The target is FAD assembly factor SdhE from a Gammaproteobacteria bacterium.

Target sequence: MQISKIKWRCRKGLRELDILLTYFVETEYDNLSYKEKDLFLELIDFDSQELFNILLGKEICDQKFLNLIKVIKKVYKLKLNE

Starting binder sequence: SPSLLAVIRKLSPRDRIRFIYFLILLILTDLEEELKKEKGKNEEEKEEKKKIIEKLKPLAEEVKRQIEEEEQQ

Backbone model:
Amino acid sequence: MQISKIKWRCRKGLRELDILLTYFVETEYDNLSYKEKDLFLELIDFDSQELFNILLGKEICDQKFLNLIKVIKKVYKLKLNE
Amino acid sequence: SPSLLAVIRKLSPRDRIRFIYFLILLILTDLEEELKKEKGKNEEEKEEKKKIIEKLKPLAEEVKRQIEEEEQQ
């Protein structure tokens, strides 16, 4: 799937989440393994509030997503040192 | 690839402060999870993370208050 189409799917209507996910797609998606890319595409189909709560640690997700959630949350660390 | 700062600079002032608030919350959850995983580890490193959390929590509350103040106008 093309990056532009994935970015469009990241627009879930919760502004803070949309910004983070779009940034992740623009900067880190291509670095993901094929397995992680498939999981990411599955993850962005989640309800916006559910994914927001998962990222903030308020809700538990399927164990298969845990590493990906960690990578998404760390994107700010990778780019703040510019 | 663009820096996160470049992305933040392009946001409206309204979106910028809300995104910054979200980032602070993400940092707090990350530090709290690291403390849980580090049972029996270096006490100096654990204390440093606790100090950062103690500084960030009041900052998060201040930013939240500013967001709420703007919404009342």

All structures and outcomes here are computed predictions about the interface, not measurements.

## Round 1: F19L+L26Y

What happens to predicted affinity when F19L+L26Y is introduced into the binder's second helix?

It falls, so the starting design remains the parent. There, F19 rests against target I19 and L20, and L26 against target L55, L56 and K73. The variant cannot be placed reliably on the target. Tyrosine may be too bulky for position 26, but neither change can be blamed individually.

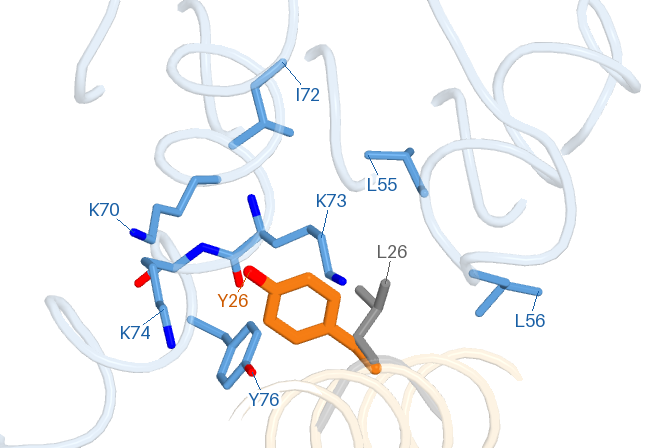
L26Y laid onto the parent's pose near target L55, L56, K73 and Y76, with the old side chain gray, the new one orange and target residues blue. These views use one predicted model apiece and draw its polar contacts as dashes; the description keeps to bonds found in a majority of the models.

## Round 2: K37E

Would K37E be expected to tighten or loosen the grip on the target?

Tighten it. In the loop after the binder's second helix, K37 holds a positive charge close to target K70. Glutamate turns that likely repulsion into a salt bridge, and the variant becomes the parent.

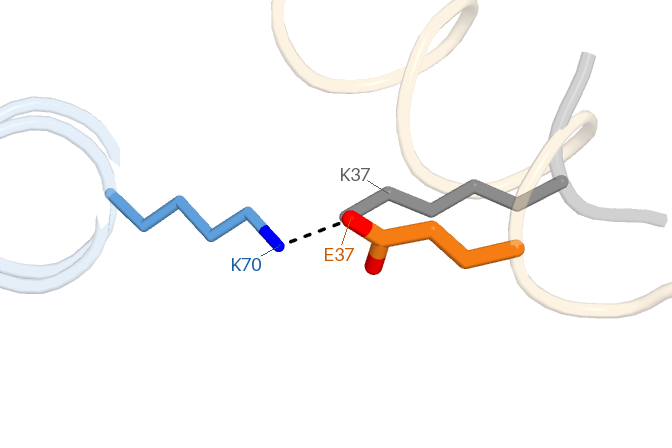
K37E beside target K70.

## Round 3: F19L

Which is predicted to bind more strongly, F19L alone or the parent?

The parent, which is kept. Its F19 ring touches target E16, I19 and L20, whereas leucine misses I19. Binder L4 and L23 gain contact with target L20, but apparently cannot make up for the missing ring.

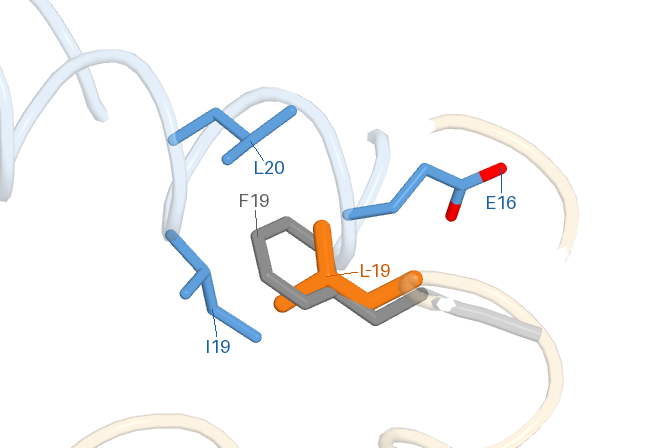
F19L with target E16, I19 and L20.

## Round 4: D15K+F19L

How does computed affinity respond to D15K+F19L?

It drops sharply, and the pair is discarded. In the parent's second helix, D15 forms a salt bridge with target R15. Lysine would put like charges together, plausibly adding to the cost of F19L, though the variant's placement is too uncertain to show this.

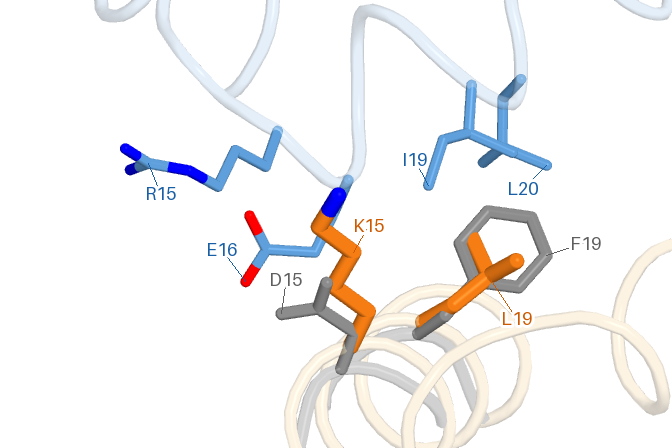
D15K+F19L with target R15, E16, I19 and L20.

## Round 5: L4V+D15E

Would L4V+D15E strengthen or weaken the modelled hold on the target?

Weaken it greatly, so the parent stays. L4, in the binder's first helix, nestles against target Y23, Y76 and L80 and hydrogen bonds to Y23 through its backbone. Valine has less reach, while glutamate keeps the charge facing target R15 but lengthens the side chain. Either could spoil the fit, and no dependable structure emerges to tell them apart.

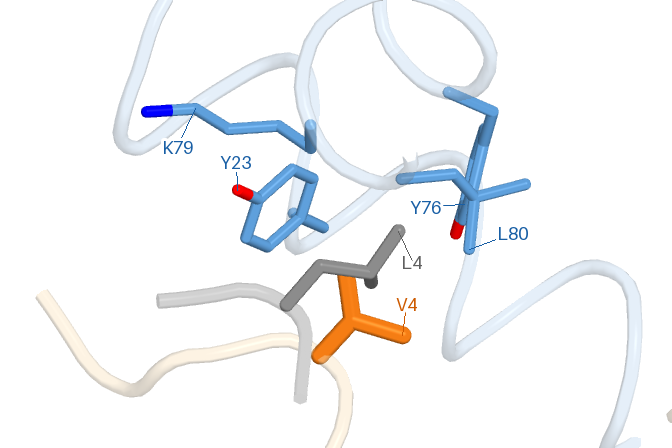
L4V with target Y23, Y76, K79 and L80.

## Round 6: N42D

Between N42D and the parent, which has the stronger predicted binding?

The variant, which becomes the parent. Position 42 lies in the loop between the binder's second and third helices, and neither side chain keeps up any contact with the target. Elsewhere, binder I27 now meets target L80, and binder L31 meets target K77. The benefit may be indirect, since local contacts do not explain it.

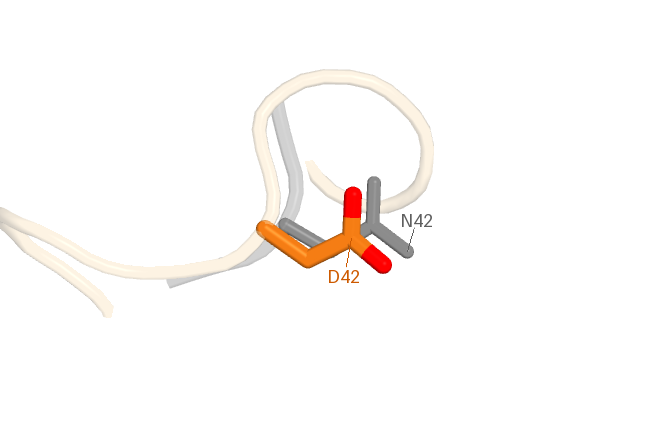
N42D, with no target residue near enough to draw.

## Round 7: F19A+D30P

What does F19A+D30P do to expected affinity?

It falls steeply, and neither change is kept. Alanine at binder position 19 only grazes target E16 and leaves I19 and L20 behind. Proline gives up D30's salt bridge with target K77 and its contact with target K73, and binder T29 loses its hydrogen bond to that same K73. Proline also tends to strain a helix, so either change could be costly.

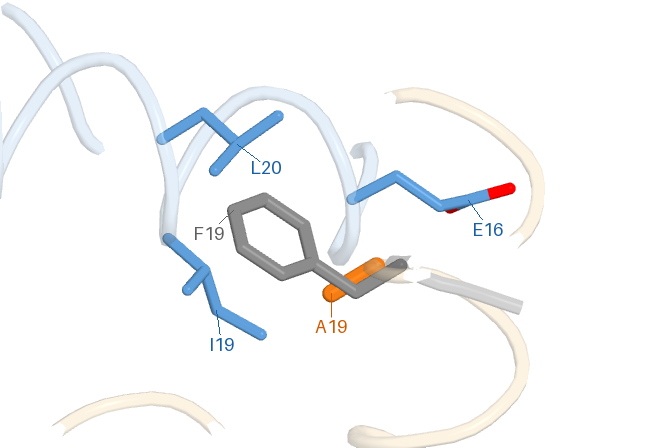
F19A with target E16, I19 and L20.

## Round 8: E34M

Would E34M tighten or loosen the predicted grip?

Loosen it considerably, leaving the parent in place. E34, late in the binder's second helix, forms salt bridges with target K74 and K77. Uncharged methionine merely brushes K77, and binder L23 and I27 lose touch with target L80. This lysine-rich face of the target seems to favor a negative charge here.

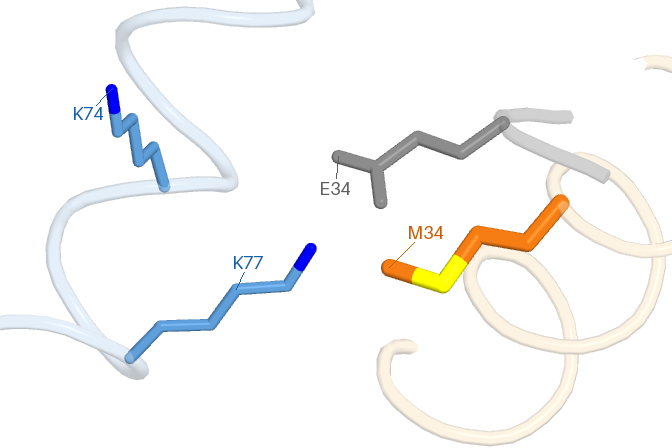
E34M with target K74 and K77.

## Round 9: F19L+T29S

How does F19L+T29S rank against the parent in computed binding strength?

The parent is far ahead and is retained. Leucine again loses target I19. Serine, midway along the binder's second helix, keeps T29's hydrogen bond to target K73 and trades packing against target L56 for a hydrogen bond to its backbone. The drop exceeds that of F19L in round 3, but the parent differs too, so serine's share is unclear.

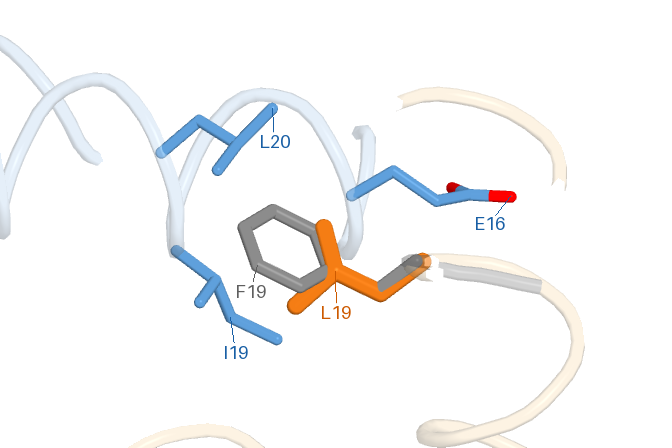
F19L beside target E16, I19 and L20.

## Round 10: L26I+I52E

What happens to modelled affinity with L26I+I52E?

It rises, and both changes carry forward. Isoleucine at binder position 26 still touches target L55 and K73, but no longer L20 or L56. Position 52, in the binder's third helix, has no lasting target contact before or after. The contacts do not account for the gain, although extra negative charge may suit the target's lysines.

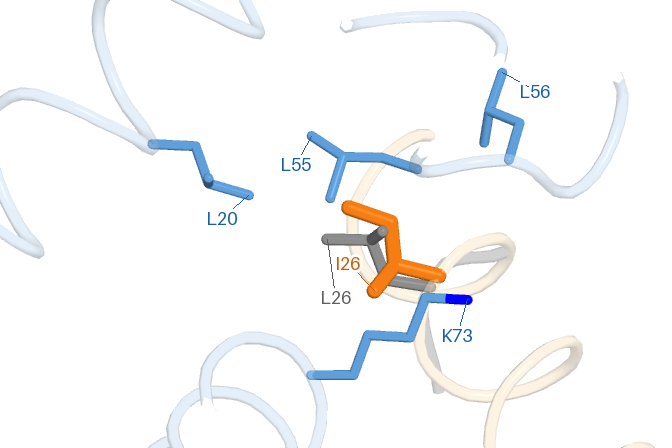
L26I with target L20, L55, L56 and K73.

## Round 11: F19L

On this parent, would F19L be expected to firm up or relax the hold?

Relax it, so F19 stays. Leucine once more fails to reach target I19. Farther along the helix, binder I26 loses target L55, binder I27 loses target L80, and binder D30 loses its salt bridge with target K77. The ring may help seat the whole helix.

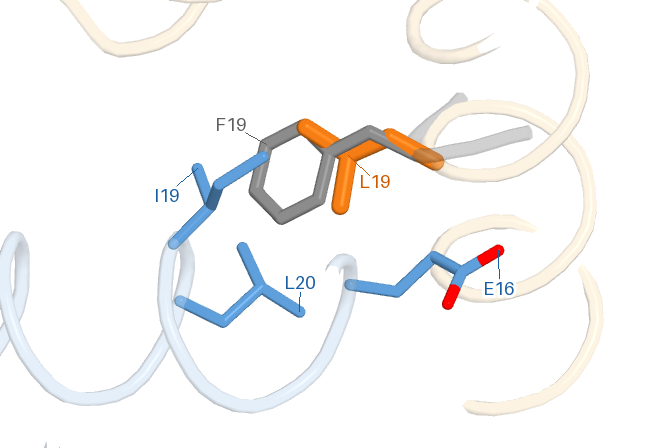
F19L facing target E16, I19 and L20.

## Round 12: F22Y+E37Q

Which is predicted to hold the target more strongly, F22Y+E37Q or the parent?

The parent, by a wide margin, and it is kept. Its F22, in the second helix, sits among target E16, L17, L20, F52 and L56, a largely nonpolar pocket where a hydroxyl could be costly to bury. E37Q also removes the charge that pairs with target K70. Both explanations are tentative, as the changes come together and the variant has no trustworthy bound arrangement.

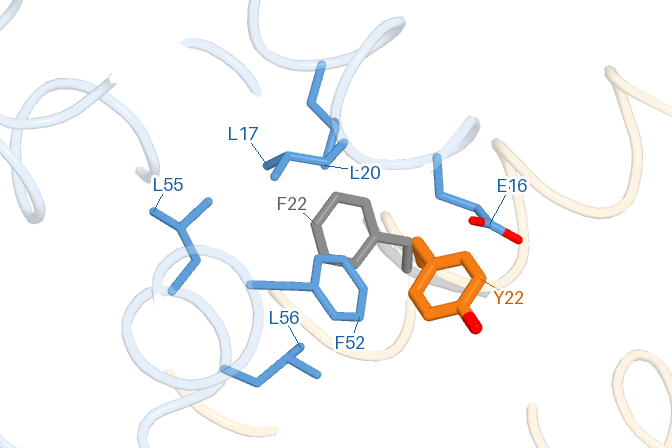
F22Y among target E16, L17, L20, F52, L55 and L56.

## Round 13: L5K+D30G

Where does predicted affinity go when L5K+D30G is introduced?

Up, and this variant becomes the parent. In the binder's first helix, L5 has no stable target partner, but lysine hydrogen bonds to the backbone of target E82. Glycine gives up D30's salt bridges with target K74 and K77 and only skims K73. Target K77 also parts from binder E34 and pairs with binder E52, acquired in round 10. The new bonds may outweigh the losses, but neither change is tested alone.

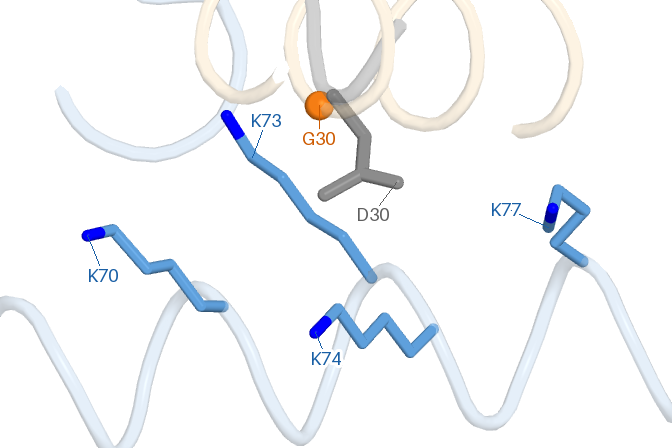
D30G with target K70, K73, K74 and K77.

## Round 14: S3L

Would S3L tighten or loosen the computed grip?

Loosen it a great deal, so S3 is retained. Just before the binder's first helix, leucine makes fuller contact with target Y23 than serine does, and binder S1 gains a backbone hydrogen bond with target K79. However, the backbones of binder P2 and L4 lose their hydrogen bonds to target Y23. Those bonds appear to matter more than the added packing.

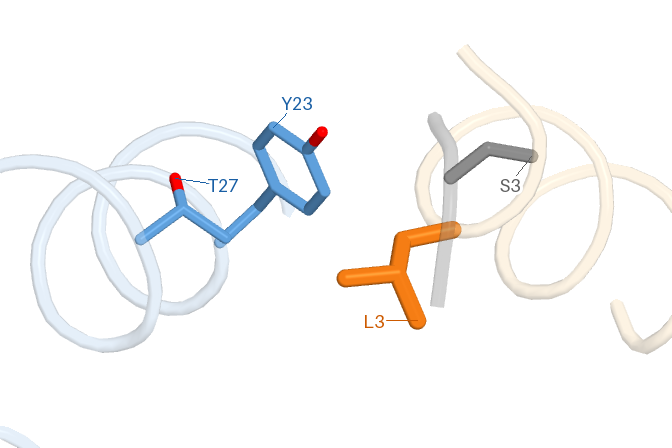
S3L with target Y23 and T27.

## Round 15: E33M

Does E33M or the parent have the stronger modelled binding?

Neither; they look equivalent, and the parent stays. E33, in the binder's second helix, forms a salt bridge with target K73, whereas methionine lies against target I69, K70 and K73. Lysine has a long nonpolar stem, so packing there may repay the lost charge pair.

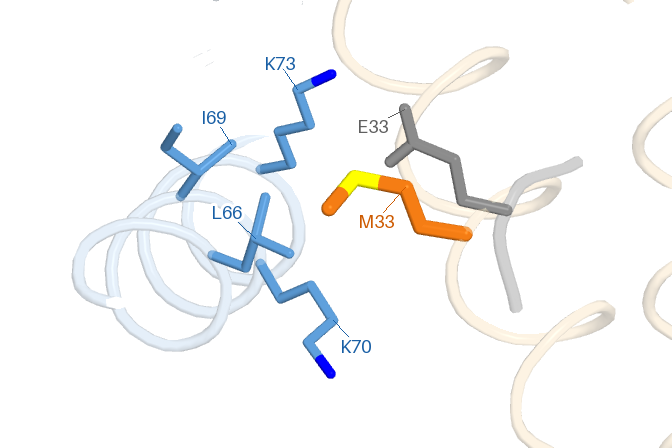
E33M with target L66, I69, K70 and K73.

## Round 16: T29S+Q72A

What becomes of expected affinity with T29S+Q72A?

It holds about steady, and the pair is not adopted. Serine preserves the hydrogen bond to target K73 but, lacking threonine's methyl group, loses contact with target L56. Position 72, at the end of the binder's third helix, does not engage the target in either form. The methyl seems dispensable here, unless the changes offset each other.

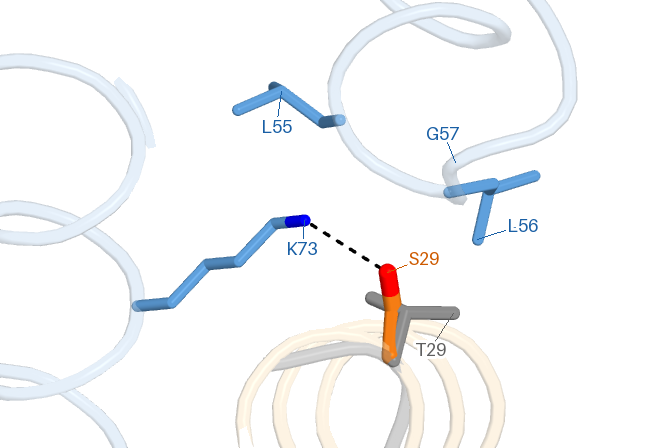
T29S with target L55, L56, G57 and K73.

## Round 17: F19M

Would F19M strengthen or weaken the predicted hold?

Weaken it, and the parent stands. Methionine reaches target E16, I19 and L20, just as phenylalanine does. Yet binder P2 and L4 lose their backbone hydrogen bonds to target Y23, and L4 slips off target Y76. A flat, rigid ring may position the binder in a way that a flexible chain cannot.

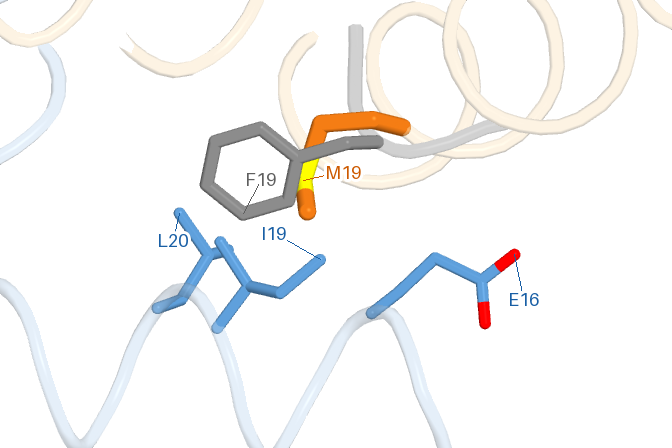
F19M with target E16, I19 and L20.

## Round 18: Q72A

Which is computed to bind more strongly, Q72A alone or the parent?

They look about equal, so the parent is kept. Neither glutamine nor alanine at this end of the binder makes persistent contact with the target. This suggests that T29S is also close to neutral in round 16.

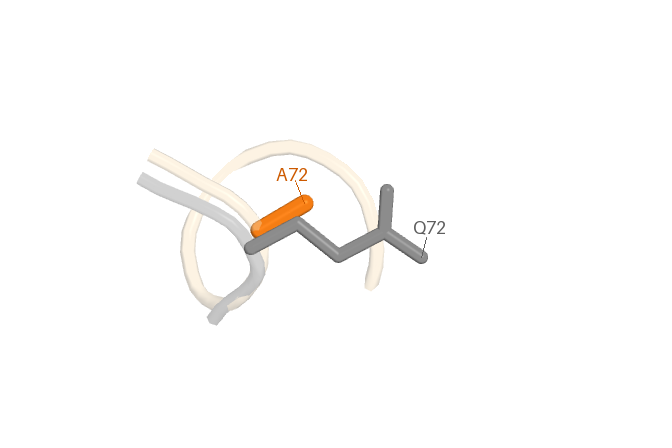
Q72A, with no target residue close enough to show.

## The resulting design

Which design comes out best overall?

The parent from round 13, which carries L5K+L26I+D30G+K37E+N42D+I52E. It is predicted to bind far better than the starting design, and its interface is modelled with confidence.

Final binder sequence: SPSLKAVIRKLSPRDRIRFIYFLILIILTGLEEELKEEKGKDEEEKEEKKKEIEKLKPLAEEVKRQIEEEEQQ

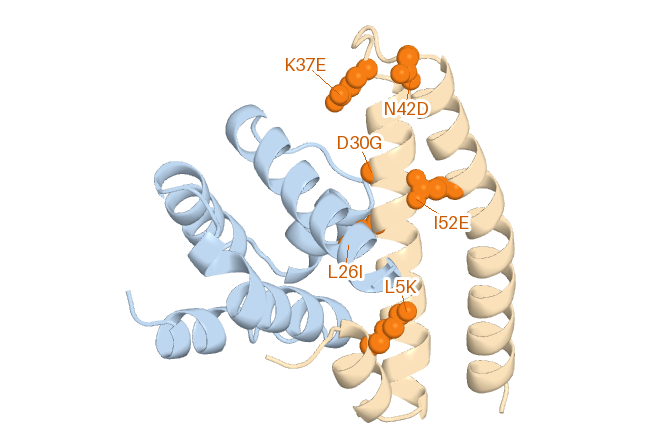
The whole final complex, with the target pale blue, the binder pale orange and side chains that differ from the start as orange spheres.

What does this target want from a binder?

The predictions favor a nonpolar helix face, with binder F19, F22, L23, L25, I26 and I27 covering target I19, L20, F52, L55, L56, Y76 and L80. Phenylalanine at binder position 19 is the best-supported choice, since leucine and methionine each do worse alone. Phenylalanine at 22 and an aliphatic residue at 26 look preferable to tyrosine, though that evidence comes from paired changes.

Around this core, they favor acidic side chains facing the target's positive charges: binder D15 with target R15, E37 with target K70, E34 near target K74, and E52 with target K77. Not every salt bridge is needed, as binder position 33 accepts methionine and position 30 accepts glycine alongside L5K. At binder position 29, a small hydroxyl side chain maintains the hydrogen bond to target K73.

At the binder's N-terminus, they favor keeping L4 against target Y23, Y76 and L80, with the backbone hydrogen bonds to Y23 intact. On the binder, the predictions argue against a bulky leucine at 3, losing the ring at 19, replacing the acid at 34 with methionine and a positive charge at 37, and less certainly against lysine at 15 or proline at 30.